Side-chain replacements in a minibinder against a thioredoxin fold protein

The target is a thioredoxin fold domain-containing protein from Gammaproteobacteria.

Target sequence: PKADRIVFAPANPKYTVTVFTDVECGYCRKLHSEIGELNKQGIAVEYLAFPRMGLGSHDHKEMIAVWCAADRKQALTAAKSGQPVNAKDCKNPVSMEYTLGQRLGVNGTPAIFAPDGTQLGGYLPPAQLREALEKRAVTTAGGSR

Starting binder sequence: NPAKEFEEYAEFQRSEGGYGSPNLTPEEQVEMLEEFMEWRVRKKTEGMSPEEKRRVREEMEREYERSKRKILQ

Folding the sequences together gives this model.
Amino acid sequence: PKADRIVFAPANPKYTVTVFTDVECGYCRKLHSEIGELNKQGIAVEYLAFPRMGLGSHDHKEMIAVWCAADRKQALTAAKSGQPVNAKDCKNPVSMEYTLGQRLGVNGTPAIFAPDGTQLGGYLPPAQLREALEKRAVTTAGGSR
Amino acid sequence: NPAKEFEEYAEFQRSEGGYGSPNLTPEEQVEMLEEFMEWRVRKKTEGMSPEEKRRVREEMEREYERSKRKILQ
Repeated sequence: PKADRIVFAPANPKYTVTVFTDVECGYCRKLHSEIGELNKQGIAVEYLAFPRMGLGSHDHKEMIAVWCAADRKQALTAAKSGQPVNAKDCKNPVSMEYTLGQRLGVNGTPAIFAPDGTQLGGYLPPAQLREALEKRAVTTAGGSR
Repeated sequence: NPAKEFEEYAEFQRSEGGYGSPNLTPEEQVEMLEEFMEWRVRKKTEGMSPEEKRRVREEMEREYERSKRKILQ
């Protein structure tokens, strides 16, 4: 299992996207409320943490609690619904995931990356995200290393 | 390439096990990034000559230097 990520996937996904997320972010919450529709369209979502207010902030502490929870999927959903998740200390990847995001140019959430590593931008409704992924599948067959 | 870097990050986390405390300073963030960079250099240069390993390392260090400066500012 990928302890560094929280994964919401259908049984046989056609596409997997990587999404840097902040539990306090409104568009991140909107994307998450549509996760069932994304999964129905064959899209798996792998979340990485990106506390927008920086390390040591309130959103950072909330995300630590999520990543340290026994059931991370349930905890992430609860946090994105505005419910508190108890903070606890554990070895967790949140600081490194934030740092990786900074390195990769993430400066807002949600930040959605296609399977080929291209950043698709911020929030997209499920149909538009599916369309963007389909267009990339056609064009990357001809160009990407 | 972010796709490859995401895969390497996942592998690094599984094999090395290291991550910092919740309240890392910018300097500690840079240290973690350097550890990941060093791991990537080792994997990329397996089987290369010492001279080629040095070139790959220098290229990687230049790439990461911009990232480290942003974190420290």

All structures and outcomes here are computed predictions about the interface, not measurements.

Q: In the starting binder, Ala3 touches target Asp116, while Arg40 lies near the like-charged target Arg103 and Glu63 forms a salt bridge with it. After A3W+R40Y+E63Q, does the binder attach better than before?

A: No, it is predicted to attach less well. The variant cannot be placed reliably on the target, so its contacts are unknown. A bulky tryptophan or the loss of the salt bridge might outweigh any relief of charge repulsion, but the three replacements cannot be judged separately. The starting design remains the parent.

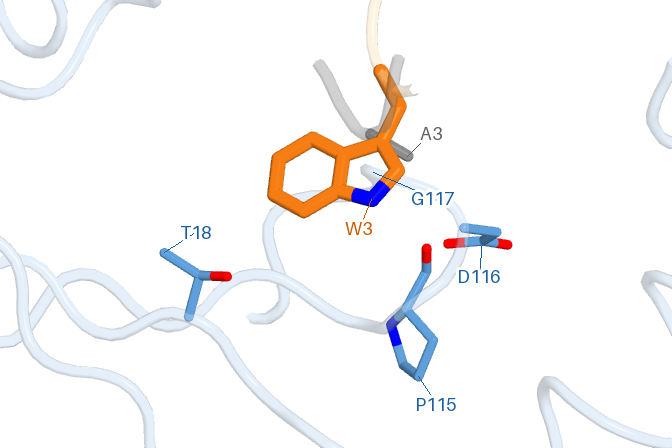
A3W near target Asp116 and Gly117, with the designs superimposed, the old side chain gray, the new one orange and target residues blue. Here and below, any dashes link polar atoms that lie close in one sampled model; the discussion ignores those that don't recur across predictions.

Q: Binder Tyr64, in the third helix, rests against target Arg103. Does Y64D strengthen or weaken the complex?

A: It weakens the predicted complex, and no dependable arrangement emerges. Aspartate offers a charge that suits arginine, but it is short and probably cannot replace the broad surface of an aromatic ring.

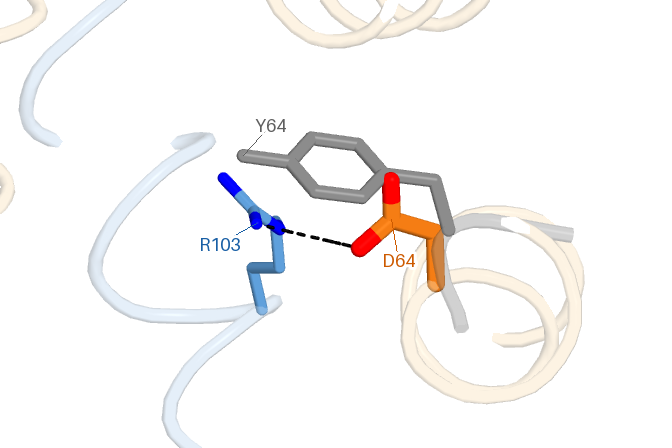
Y64D beside target Arg103.

Q: Binder Ile71, near the end of the third helix, only grazes target Thr99 and Gln102. If we introduce I71V, should we expect an improvement?

A: No, expect a decline. Valine is just one carbon smaller, yet the binder's placement is uncertain. The faint contacts of Ile71 do not explain this result.

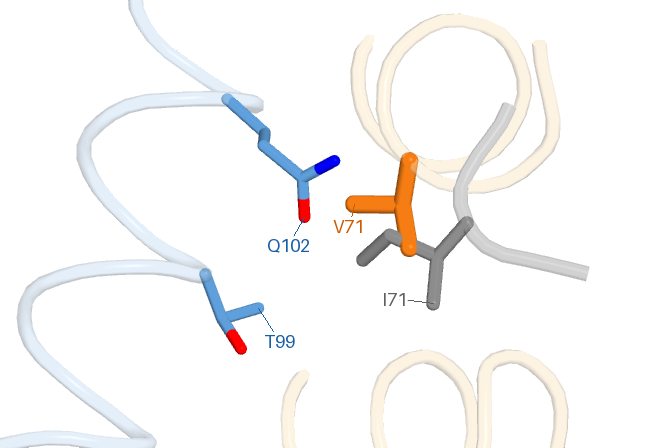
I71V with target Thr99 and Gln102.

Q: Binder Ser67, also in the third helix, touches target Arg103 and hydrogen-bonds to it. Would S67L be a step backward?

A: Yes, predicted binding worsens, with no trustworthy model of the complex. The leucine side chain cannot make that hydrogen bond, and its extra bulk may crowd the arginine.

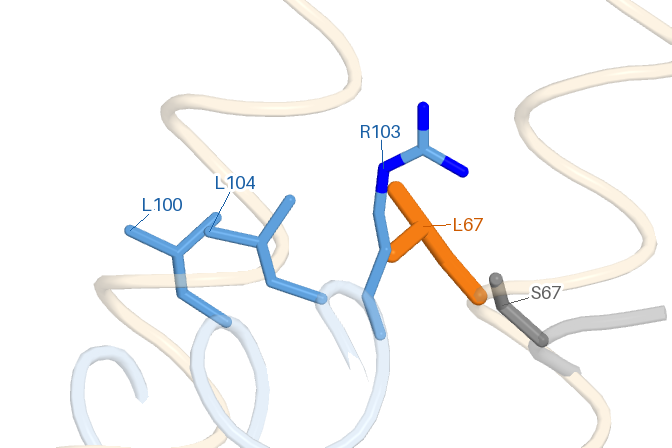
S67L near target Leu100, Arg103 and Leu104, with the designs superimposed.

Q: In the binder's first helix, Glu5 forms a salt bridge with target Arg103, and Tyr9 lies against target Met96, Glu97 and Leu100. Binder Ile71 skims target Thr99 and Gln102. Is E5Y+Y9I+I71T bad news for binding?

A: Yes, predicted binding suffers, and the new contacts cannot be read with confidence. The variant gives up a charge pair at position 5 and a broad ring at position 9. Either could matter, as could the change at position 71.

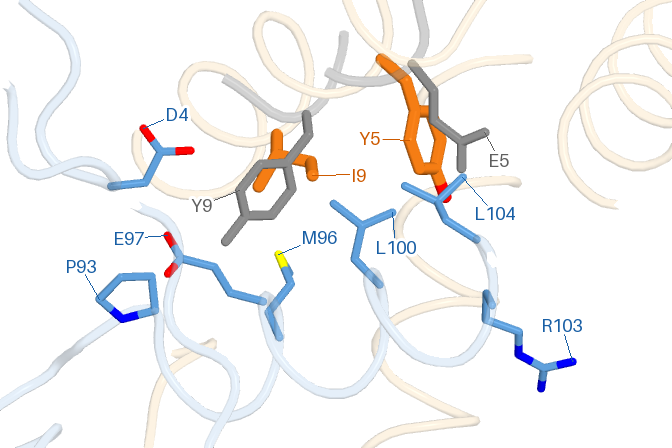
E5Y+Y9I with target residues including Met96, Glu97, Leu100 and Arg103.

Q: Binder Phe6, in the first helix, sits among target Thr18, Phe20, Leu48, Leu100, Leu104 and Phe113, and has a backbone hydrogen bond to target Arg5. After F6L, does the binder attach better?

A: Yes, it is predicted to attach far better, and this variant becomes the parent. Leu6 keeps the hydrogen bond and the contacts with Thr18, Phe20, Leu100 and Leu104, while giving up Leu48 and Phe113. Elsewhere, binder Gln29 settles against target Thr99. This largely hydrophobic pocket between the target's strands and a helix may accommodate a flexible leucine more easily than a rigid ring, even though the ring touches more of it.

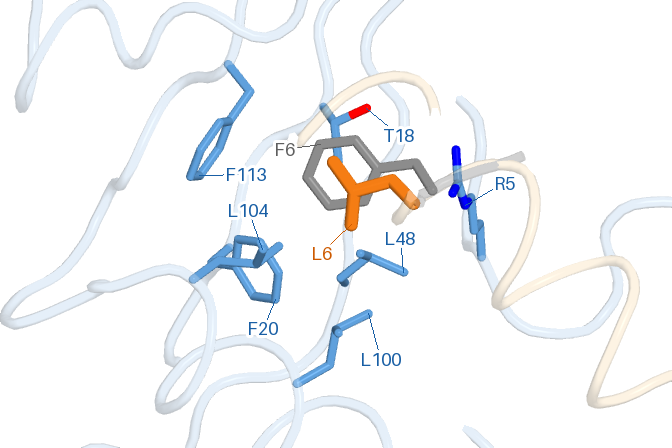
F6L among target Arg5, Thr18, Phe20, Leu48, Leu100, Leu104 and Phe113.

Q: The parent's Leu6 now nestles against target Thr18, Phe20, Leu100 and Leu104. Does L6T strengthen or weaken the complex?

A: It greatly weakens the modelled complex. Thr6 keeps the backbone bond to target Arg5 and touches Phe20, Leu48 and Leu100, but loses Thr18 and Leu104. Nearby contacts shift too: binder Pro2 gains target Leu104, while binder Glu5 and Tyr9 lose their packing against target Arg103 and Glu97, respectively. Threonine is probably too small and polar for the pocket, which favors leucine among the three residues compared.

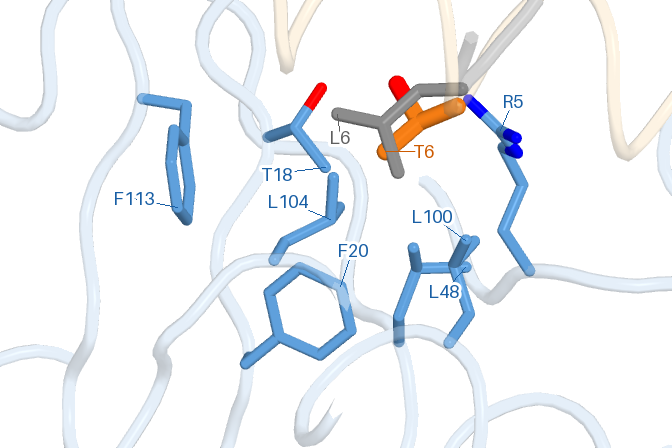
L6T with target residues including Thr18, Phe20, Leu48, Leu100 and Leu104.

Q: Binder Tyr64 still leans on target Arg103 in this parent. If we introduce Y64F, should we expect the binder to improve?

A: No, expect a steep decline, with no clear binding position. Phenylalanine keeps the ring and lacks only the hydroxyl, which suggests that the hydroxyl matters. The parent shows no hydrogen bond from that group to the target, so its role is unexplained.

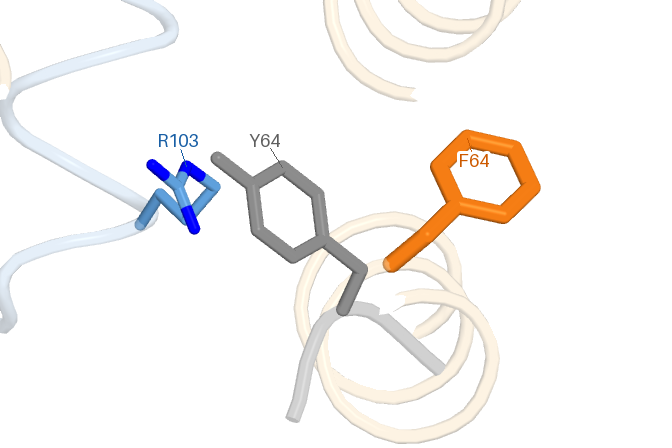
Y64F beside target Arg103.

Q: Binder Ala3 touches target Asp116. Binder Tyr9 covers target Met96, Glu97 and Leu100 and hydrogen-bonds to the backbone of the first two. Leu33, in the binder's second helix, meets target Thr99 and Arg103. Would A3H+Y9H+L33H be a step backward?

A: Yes, predicted binding worsens sharply, and the binder finds no convincing fit. Histidine is larger than alanine, shorter than tyrosine and more polar than leucine, so any of the three sites could be responsible.

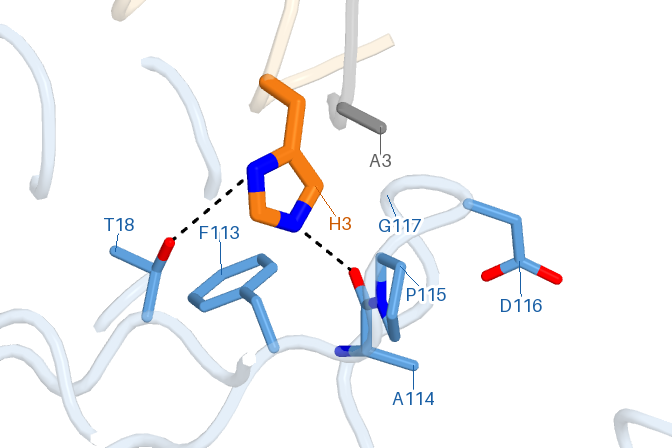
A3H near target Phe113, Pro115, Asp116 and Gly117.

Q: Binder Glu5 lies against target Leu100 and Arg103 and pairs with the arginine's charge. Is E5N bad news for binding?

A: Yes, computed binding suffers badly, and the geometry of the complex is uncertain. Asparagine is neutral and shorter, so it cannot form the salt bridge and probably offers less packing surface.

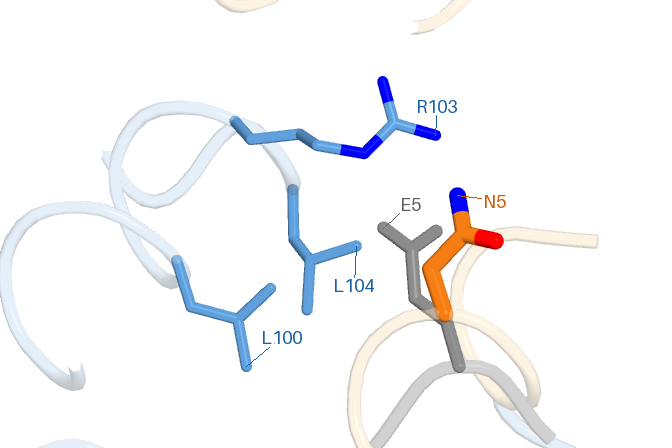
E5N near target Leu100, Arg103 and Leu104, with the designs superimposed.

Q: Binder Gln13, in the first helix, brushes target Asp4, Pro93 and Met96. Gly17, in the following loop, has no lasting target contact, and binder Glu63 forms a salt bridge with target Arg103. After Q13A+G17D+E63M, does the binder attach better?

A: Yes, it is predicted to attach better, and all three replacements join F6L in the parent. Ala13 rests against target Asp4, Asp17 has no consistent partner, and Met63 makes a backbone hydrogen bond to Arg103 in place of the salt bridge. Binder Tyr9 gains a hydrogen bond to target Glu97 and binder Met32 reaches target Ser95, while binder Gln29 loses its packing against target Thr99. A smaller residue at position 13 may let the first helix sit more snugly, but no single replacement can be credited.

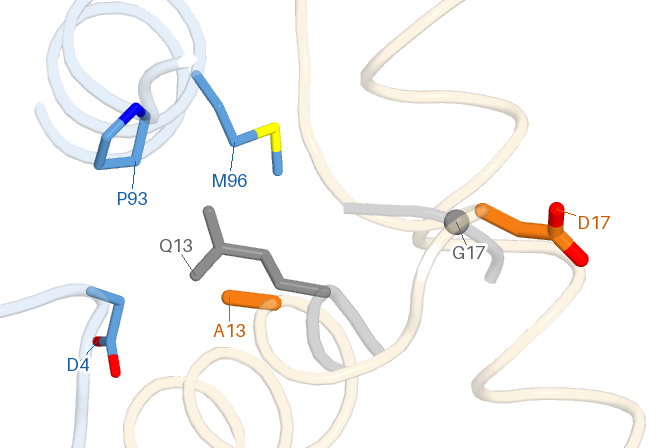
Q13A+G17D with target Asp4, Pro93 and Met96.

Q: In the new parent, Glu5 retains its contact with target Leu100 and its salt bridge to target Arg103. Does E5K strengthen or weaken the complex?

A: It weakens the predicted complex severely, leaving no reliable view of the interface. Lysine reverses the charge, which probably turns attraction to Arg103 into repulsion.

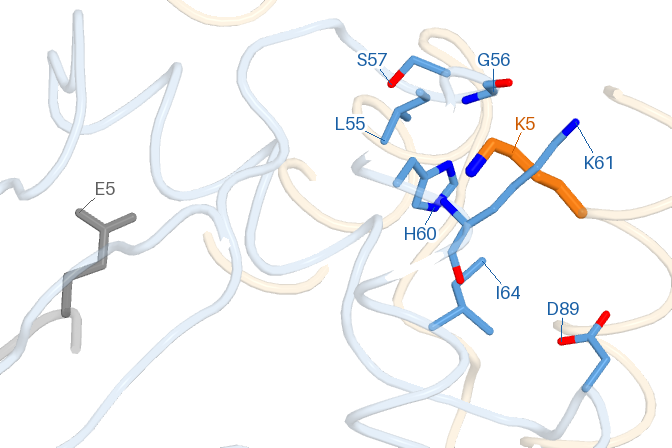
E5K with the designs superimposed and target residues including Leu55, His60, Lys61 and Ile64 drawn.

Q: Binder Glu5 reaches past target Leu100 to offer its carboxylate to target Arg103. If we introduce E5D, should we expect an improvement?

A: No, expect a large decline, with the binder's position left unresolved. Aspartate keeps the charge but is one methylene shorter. Taken with the asparagine and lysine variants, this suggests that position 5 needs both a negative charge and the reach of glutamate.

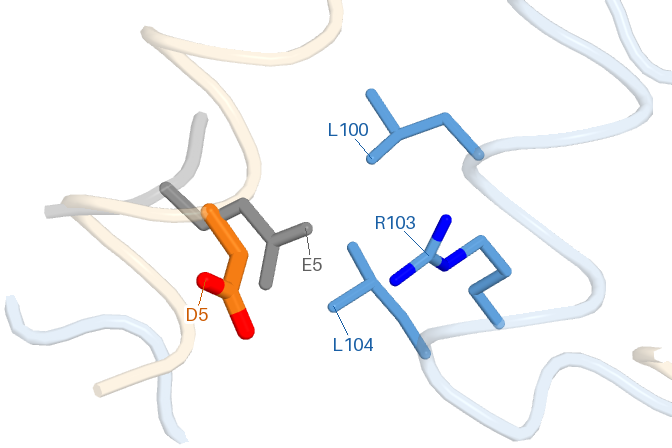
E5D with target Leu100, Arg103 and Leu104.

Q: Binder Tyr64 continues to lie against target Arg103. Would Y64L be a step backward?

A: Yes, modelled binding becomes much worse, and no credible complex appears. Leucine supplies hydrophobic bulk without a ring or a hydroxyl. Since aspartate and phenylalanine also fall short of their parents, the site seems to need tyrosine's combination of an aromatic face and a polar tip.

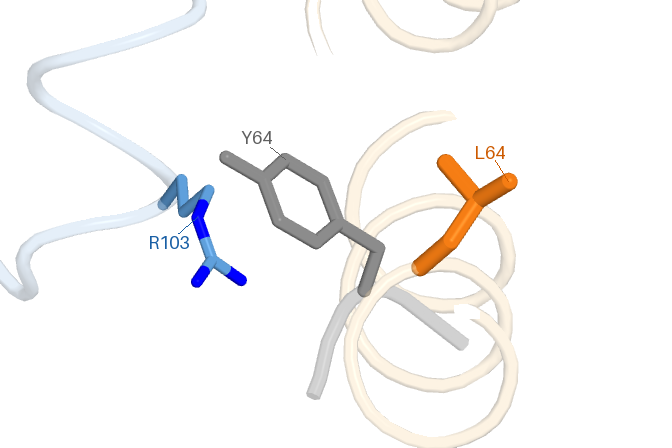
Y64L beside target Arg103, with the designs superimposed.

Q: Binder Tyr9 now spans target Asp4, Met96, Glu97 and Leu100, with a hydrogen bond to Glu97. Is Y9A bad news for binding?

A: Yes, predicted binding suffers greatly, and where the binder would sit is unclear. A methyl group can neither cover that surface nor supply the side-chain hydrogen bond, so the replacement likely removes an anchor on the target helix.

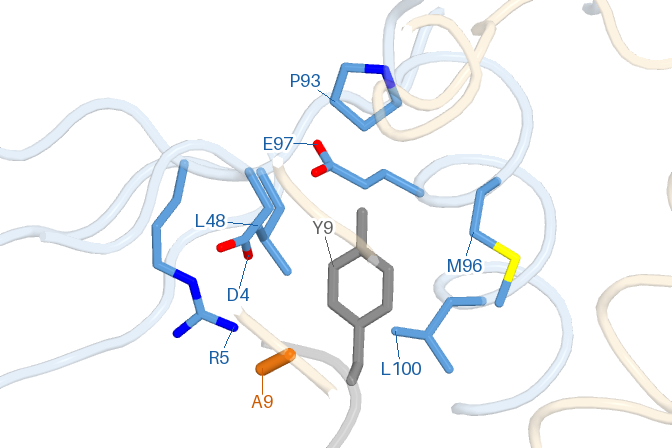
Y9A near target Asp4, Met96, Glu97 and Leu100, with the designs superimposed.

Q: Binder Gln29, in the second helix, touches target Leu55 and hydrogen-bonds to target Thr99 and Gln102. After Q29N, does the binder attach better?

A: No, it is predicted to attach far less well. Asn29 loses the hydrogen bonds and makes only glancing contact with target Leu55, Ser95 and Thr99. Binder Ile71 gains a contact with Thr99, which evidently does not compensate. The amide group is the same, but the shorter side chain apparently cannot carry it to its partners.

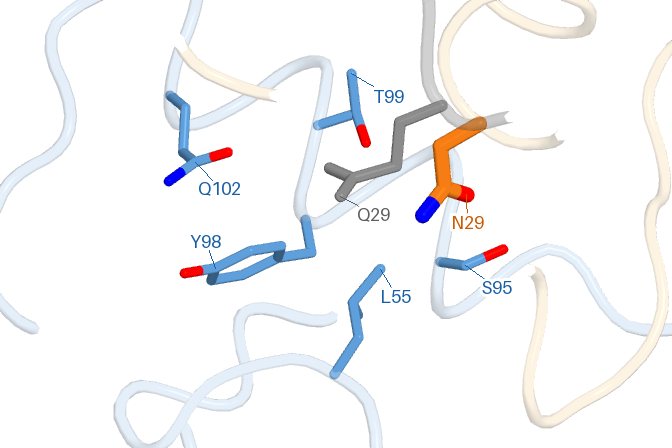
Q29N with target Leu55, Ser95, Tyr98, Thr99 and Gln102.

Q: Binder Ala10, in the first helix, is in faint contact with target Asp4 and Arg5. Does A10V strengthen or weaken the complex?

A: It weakens the computed complex greatly, and no well-defined interface results. Branched valine may crowd this target loop, and it favors a helix less than alanine does. The contacts alone do not settle the cause.

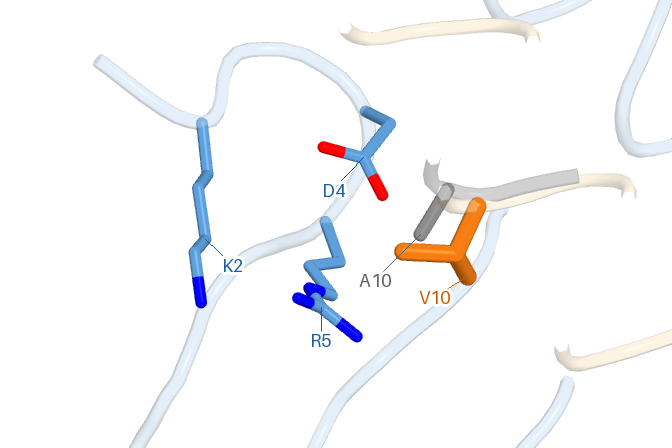
A10V with target Lys2, Asp4 and Arg5.

Q: Binder Ala3 meets target Asp116, binder Glu5 touches target Leu100 and pairs with Arg103, and Leu24, in a binder loop, rests on target Ser95. If we introduce A3Q+E5D+L24R, should we expect the binder to improve?

A: No, expect a large decline, with no dependable placement on the target. E5D alone already does serious harm to this same parent and could be enough to explain the result. The other two replacements do not rescue it, and their own effects are unknown.

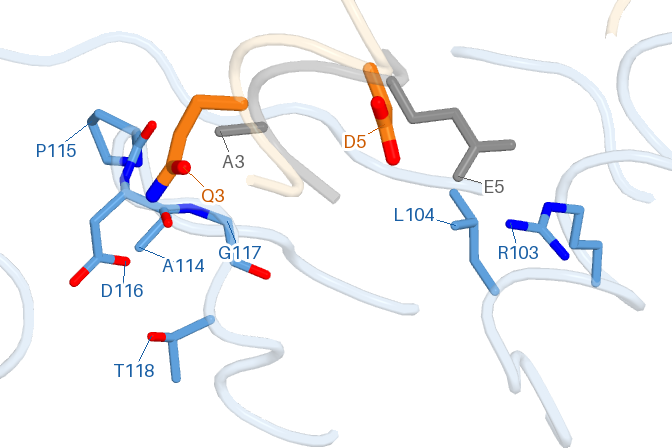
A3Q+E5D near target Arg103, Leu104 and Asp116, with the designs superimposed.

Q: Binder Tyr19, in the loop between the first two helices, lies along target Lys91, Asn92 and Pro93. Would Y19R be a step backward?

A: No, it is a predicted step forward, and the replacement is kept. Arg19 itself only brushes target Asn92 and Ser95, and the new contacts arise around it. Binder Asp17 now touches target Lys91, while binder Pro22 rests against target His60 and forms a backbone-to-backbone hydrogen bond with target Gly56. Exchanging the ring for a flexible side chain may allow the whole loop to settle more favorably.

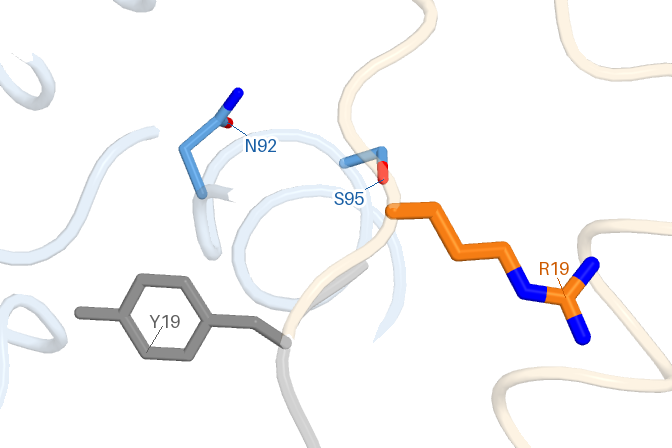
Y19R near target Asn92 and Ser95, with the designs superimposed.

The best design overall carries F6L+Q13A+G17D+Y19R+E63M. It is predicted to bind far better than the starting design, and its interface is modelled with confidence.

Final binder sequence: NPAKELEEYAEFARSEDGRGSPNLTPEEQVEMLEEFMEWRVRKKTEGMSPEEKRRVREEMERMYERSKRKILQ

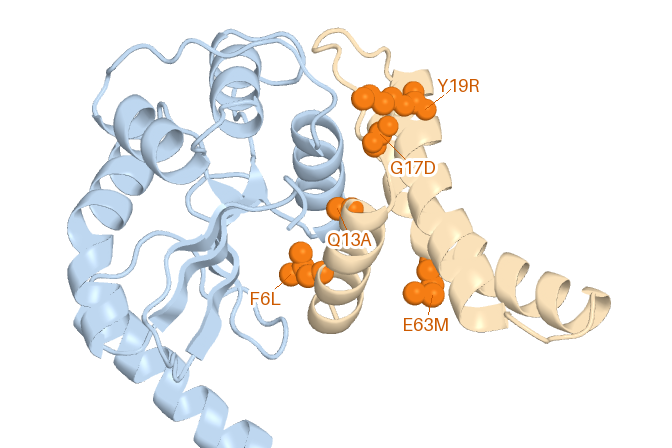
The whole final complex, with the target pale blue, the binder pale orange and the side chains that differ from the start as orange spheres.

The predictions favor a binder that covers the target helix from Pro93 to Leu104 and fills the pocket beside it. At binder position 6, facing target Thr18, Phe20 and Leu104, they prefer a medium-sized aliphatic leucine to phenylalanine or threonine. Position 9 is well served by tyrosine, which covers target Met96 and Leu100 and hydrogen-bonds to Glu97. Position 29 appears to need the length of glutamine to bond with target Thr99 and Gln102.

Around target Arg103, the favored binder residues are glutamate at 5 for a salt bridge, tyrosine at 64 for packing and a small, hydrogen-bonding serine at 67. The salt bridge from position 63 can be given up, at least when Met63 comes together with Ala13 and Asp17. In the binder loop, arginine is favored over tyrosine at 19, with Asp17 and Pro22 making the closer contacts.

The predictions argue against shortening binder Glu5 or Gln29, even when the functional group is kept, and against removing or reversing the charge at 5. They also discourage stripping the ring from Tyr9, taking the ring or hydroxyl from Tyr64, and putting leucine at 67. Lightly engaged positions deserve care too, since valine in place of either Ala10 or Ile71 lowers predicted binding.